The starting design is an 80-residue helical minibinder set against 2-amino-4-hydroxy-6-hydroxymethyldihydropteridine diphosphokinase from Cloacibacillus, an enzyme of folate biosynthesis. All structures and outcomes here are computed predictions, with no binding measurements behind them.

Target sequence: MSDKRIFLAFGSNLGNRLEHLKAALKYLEEHGVRIESKSRVWETAPWGETDQPAFLNMCASARTDLDPFALLRLLKNAEADLGRRESSHWGPREIDIDIIFFGSLVMNDQKLTIPHPYMHERGFVLKPLSEIAPDEEHPVSHKTVSEMLSELPKAELENMVWISEI

Starting binder: MTAKEQYDAIEEEAIEALDNWEDNNFNMSEEEKQAFIKLAKKLQKMAKELGKETKDFEEKGQLYKDYLGLQDAQRLVEAQ

Binder helix 3 supplies most of the interface. Its Y64 sits among target P46, W47, F55 and F124, while its K60, K65 and D72 form salt bridges with target E49, D96 and R122, respectively. Helix 1 lays I15 and L18 against target W90, and helix 2 reaches target W47 through K48 and K52. Every edit below is to the binder, and each mutant is compared with the baseline, the best design up to that point.

## L76P

L76P is predicted to be severely damaging. Binder L76 only grazes target D109, Q110 and T113, yet the mutant has no reliable placement on the target. Proline lacks a backbone NH, so the likely cause is distortion of helix 3.

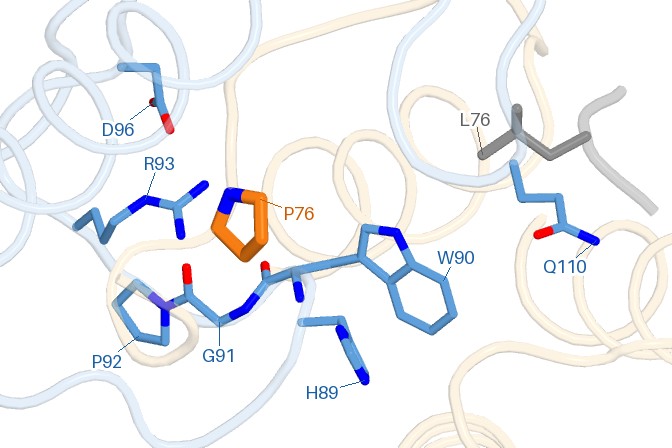
L76P overlaid on the earlier pose, with the old side chain gray, the new one orange, and target residues including W90 and Q110 blue. In every panel, a dashed line is a polar contact in that particular model; the discussion ignores those that don't recur across predictions.

## K60I/Q62V

K60I/Q62V ranks far worse. In the baseline, binder K60 rests on target P46 and pairs with E49, while binder Q62 lies against target P92. The mutant cannot be docked with confidence. Both replacements are nonpolar and beta-branched, which may cost polar contacts and helix stability.

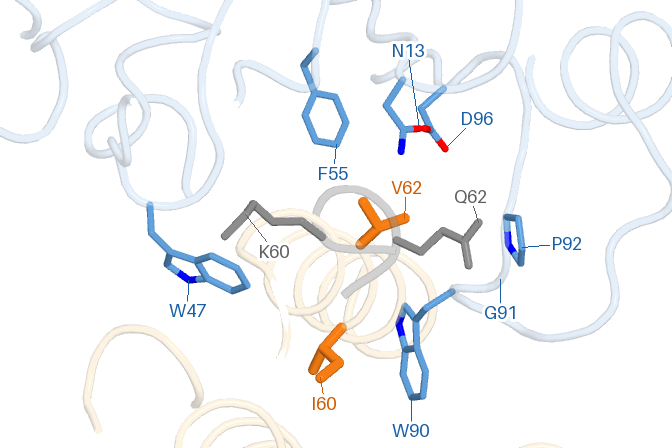
K60I/Q62V superimposed on the earlier pose, with target W47, F55 and P92.

## Y64M/G69F

Y64M/G69F comes out behind in the prediction. Methionine removes the ring that fits among target P46, W47, F55 and F124, and phenylalanine adds bulk where binder G69 has no lasting contact. Either could explain why no dependable pose emerges.

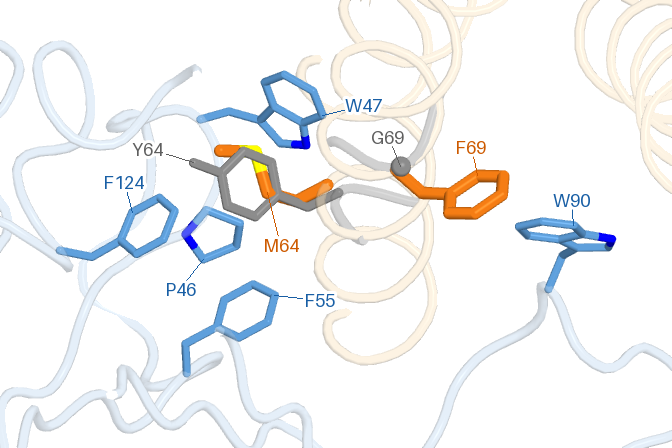
Y64M/G69F with target P46, W47, F55, W90 and F124.

## L18M/Q71F

By the score, L18M/Q71F is inferior. Binder L18 normally leans on target W90, and binder Q71 hydrogen-bonds to target R122 and, through its backbone, Y118. The mutant's position is uncertain. Losing the glutamine amide is a plausible cost, but the two edits cannot be separated.

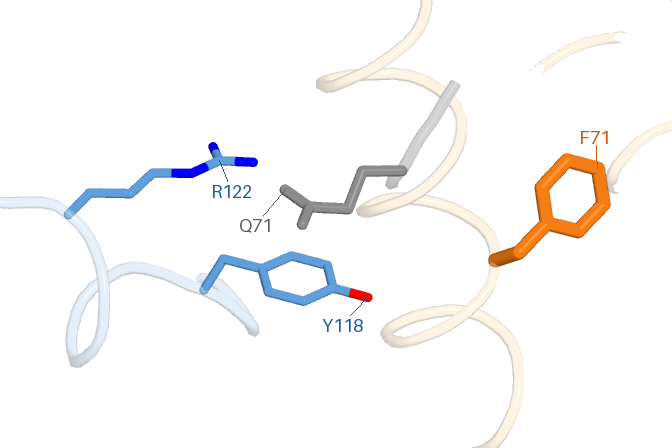
Q71F overlaid on the earlier pose beside target Y118 and R122.

## F57P

F57P ranks better and becomes the baseline. Binder F57 contacts target R17, Q52, P53 and A54, whereas proline only brushes Q52 and A54. Meanwhile, binder Q62 gains a hydrogen bond to the backbone of target W90. Unlike position 76, this site lies near the start of helix 3, where proline is easier to accommodate, and the smaller residue may let the helix settle differently.

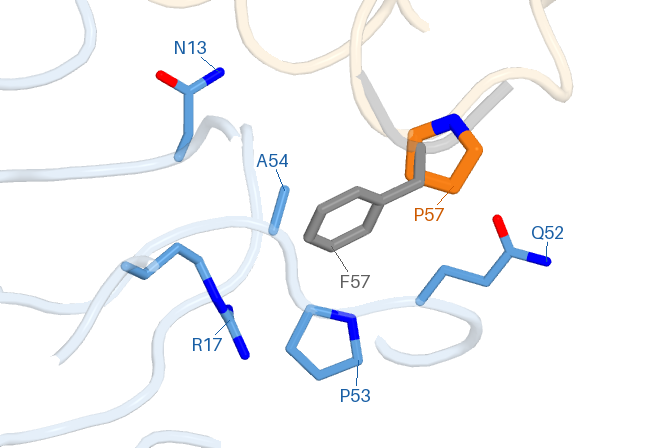
F57P with target R17, Q52, P53 and A54.

## E11R/Q62S

E11R/Q62S is predicted to be tolerated, ranking about level, and is not carried forward. Serine gives up the bond from binder Q62 to the target W90 backbone and scarcely reaches target N13 and P92. On helix 1, R11 bonds to that same backbone, where E11 simply rested against W90, and the binder K55 backbone bonds to target Q52. The gains and losses may cancel.

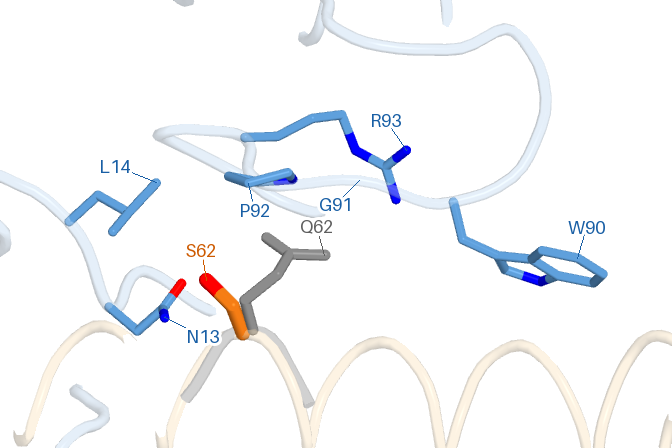
Q62S with target N13, W90 and P92.

## E11I/K60E

E11I/K60E comes out ahead in the prediction, and both edits are kept. Binder I11 makes less contact with target W90 than E11 did. Binder E60 stays on target P46 but trades the E49 salt bridge for packing and a hydrogen bond with target Q52. The backbones of binder N25 and T54 gain bonds to target Q110 and Q52, although binder D72 loses its bridge to target R122. The new hydrogen bonds may outweigh the losses, but neither edit can be credited alone.

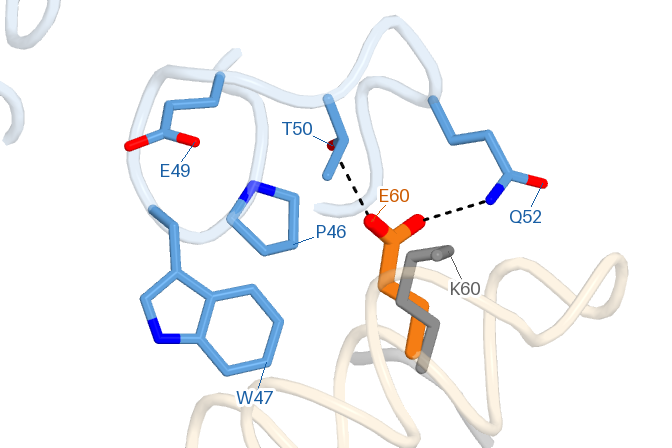
K60E with target P46, E49 and Q52.

## Y64R/K65R

The prediction puts Y64R/K65R far behind. Binder Y64 and K65 both lie against target F55, with K65 also engaging target D96 and the G91 backbone. No convincing complex forms with the arginines. A charge at 64 probably suits the aromatic patch poorly, and arginine at 65 may not fit as lysine does.

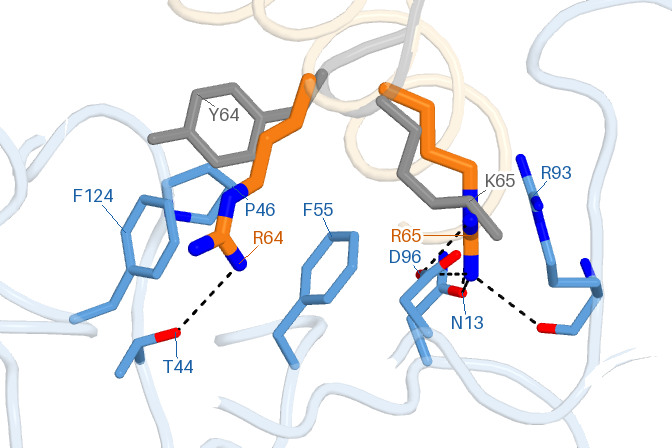
Y64R/K65R with target P46, F55, D96 and F124.

## L63V/R75I

L63V/R75I is greatly inferior by the score. Binder position 63 skims target W47 either way. I75 keeps the contacts of R75 with target P117 and Y118 but loses those with T113, including a hydrogen bond. Binder T54 and E60 also lose their bonds to target Q52, and binder Y64 leaves target F124. Regaining the bridge from binder D72 to target R122 apparently cannot compensate.

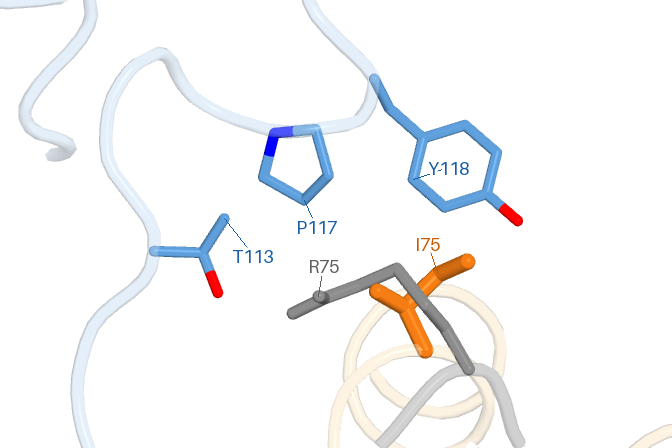
R75I with target T113, P117 and Y118.

## E60Y/D72K

E60Y/D72K ranks much worse. Binder E60 had bonded to target Q52 and binder D72 had rested on target Y118, but the mutant has no trustworthy pose to compare. Lysine near target R122 could be repelled, and the bulk of tyrosine may add to the problem.

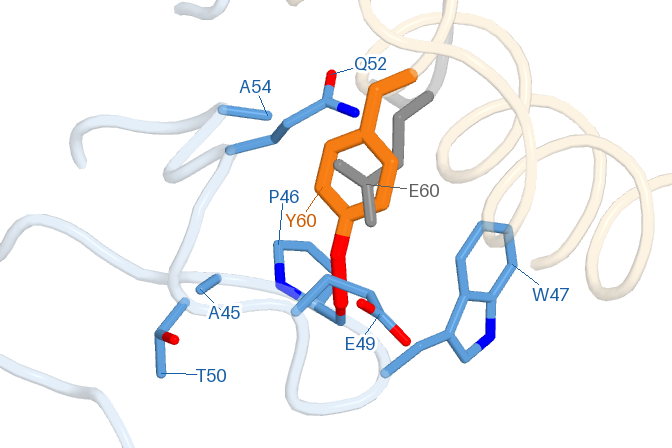
E60Y with target P46, W47, E49 and Q52.

## Q62F/G69D

Q62F/G69D is predicted to be highly damaging. Binder F62 retains target P92 and exchanges G91 for L14. Where glycine just grazed target W90, binder D69 forms a salt bridge with target R93 but also sits close to the negative D96. That repulsion may outweigh both the bridge and the new hydrogen bonds from binder D19, E22 and N25, though F62 could share the blame.

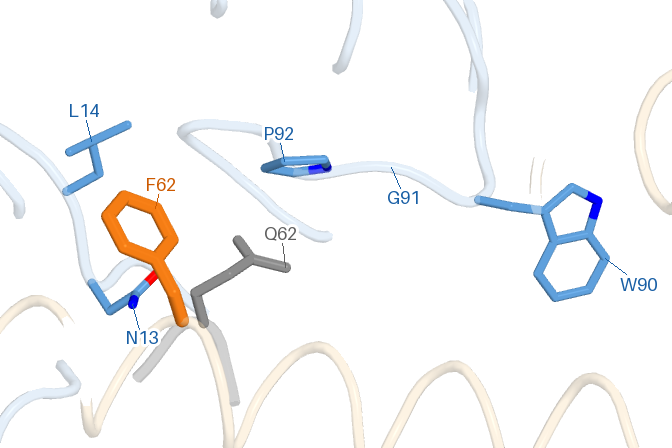
Q62F with target L14, G91 and P92.

## K52R

K52R ranks worse. Both side chains reach from helix 2 to form a salt bridge with target E49. Binder T54 loses its backbone bond to target Q52, while binder I11 and A73 gain packing against target W90. These contacts do not clearly explain the decline.

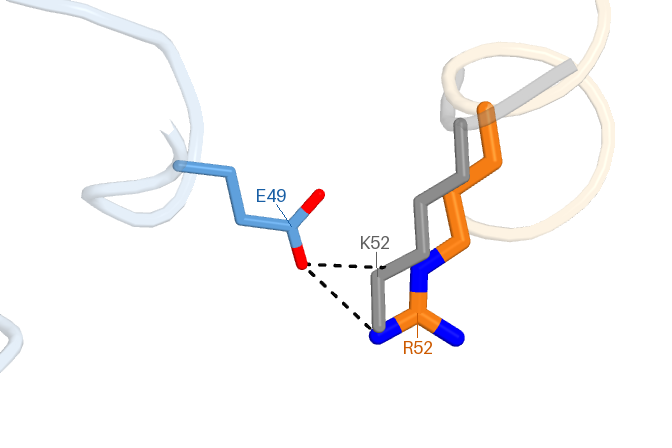
K52R beside target E49.

## N25S/E60N

N25S/E60N falls far behind in the prediction. In the binder loop, S25 loses the backbone bond that N25 made to target Q110. Binder N60 bonds to target W47 and Q52 but no longer packs against P46 or Q52. Binder I15 also leaves target W90, and binder K65 loses its bond to target G91. Hydrogen bonding at 60 may be a poor substitute for a longer side chain's packing, although the loop edit could matter as much.

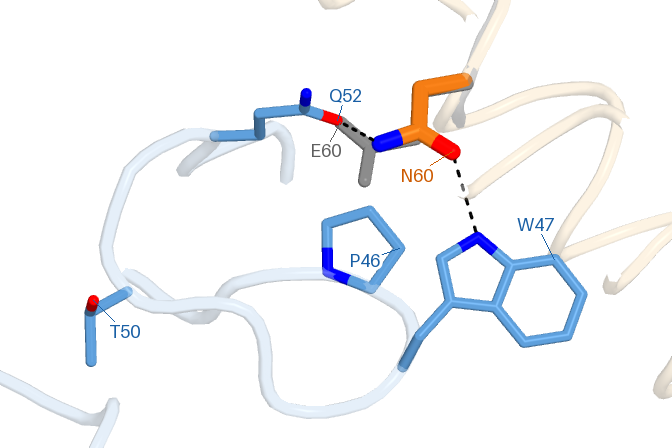
E60N with target P46, W47 and Q52.

## E60K/D66M

E60K/D66M is far superior by the score and becomes the baseline. The restored binder K60 keeps the contacts E60 made with target P46 and Q52 and adds the E49 salt bridge. Binder M66 lies against target W90 without the hydrogen bond that D66 made. On helix 1, I15, D19 and E22 gain contacts with target G91, S88 and W90, respectively, while some hydrogen bonds elsewhere disappear.

Flexible, nonpolar methionine plausibly suits an indole ring better than aspartate does. Since the opposite swap at 60 was also part of an improvement, lysine cannot be assumed to drive this one, and neither edit is isolated.

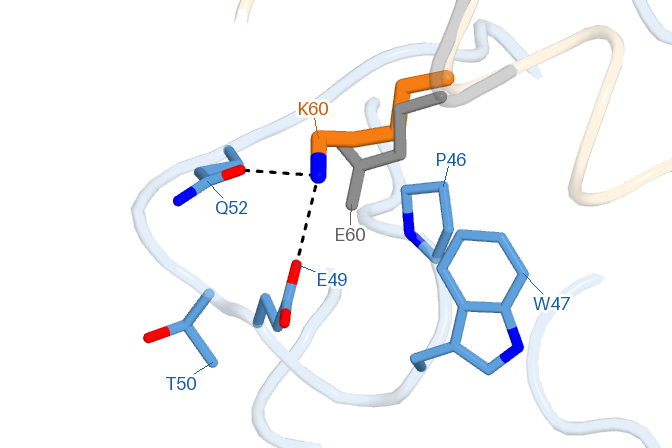
E60K with target P46, E49 and Q52.

## K60Y

K60Y comes out behind in the prediction. Binder Y60 spreads over target P46, W47, E49 and Q52 and bonds to the P46 backbone. However, lysine's salt bridge and Q52 hydrogen bond are gone, and binder K52 loses its packing against target W47 and E49. Broader coverage seems not to repay those losses.

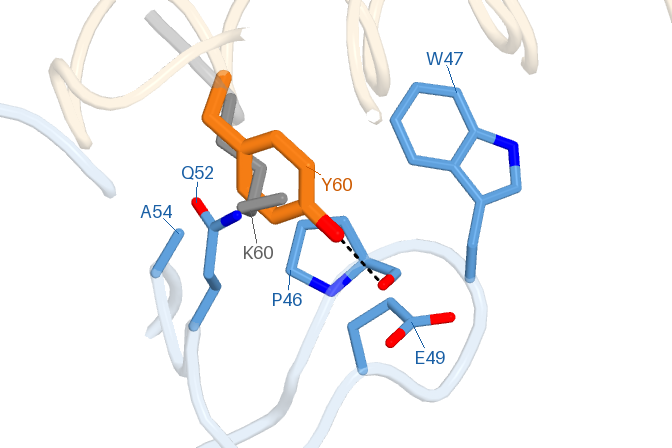
K60Y with target P46, W47, E49 and Q52.

## What the predictions favor

The best design is the E60K/D66M mutant, which ranks far better than the start. With position 60 back at lysine, its net edits are E11I/F57P/D66M.

Final binder: MTAKEQYDAIIEEAIEALDNWEDNNFNMSEEEKQAFIKLAKKLQKMAKELGKETKDPEEKGQLYKMYLGLQDAQRLVEAQ

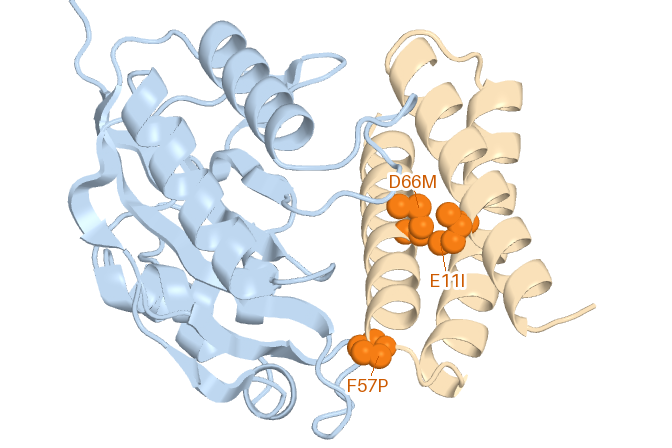
The final complex, with the target pale blue, the binder pale orange, and side chains that differ from the start as orange spheres.

The predictions favor an interface carried by binder helix 3, with an aromatic Y64 against target P46, W47 and F55, and nonpolar M66 joining I15 and L18 of helix 1 around target W90. Complementary charges surround this packing: binder K60, K65, D72 and R75 pair with target E49, D96, R122 and E121, respectively. Position 60 appears to suit a long, flexible side chain with a polar tip that reaches both target P46 and Q52.

Single edits support proline over phenylalanine at binder position 57, lysine over arginine at 52, and lysine over tyrosine at 60, and they argue against proline at 76. Paired edits suggest, less firmly, avoiding new beta-branched residues in helix 3, nonpolar replacements at 62, loss of the ring at 64, and like charges beside target D96 or R122.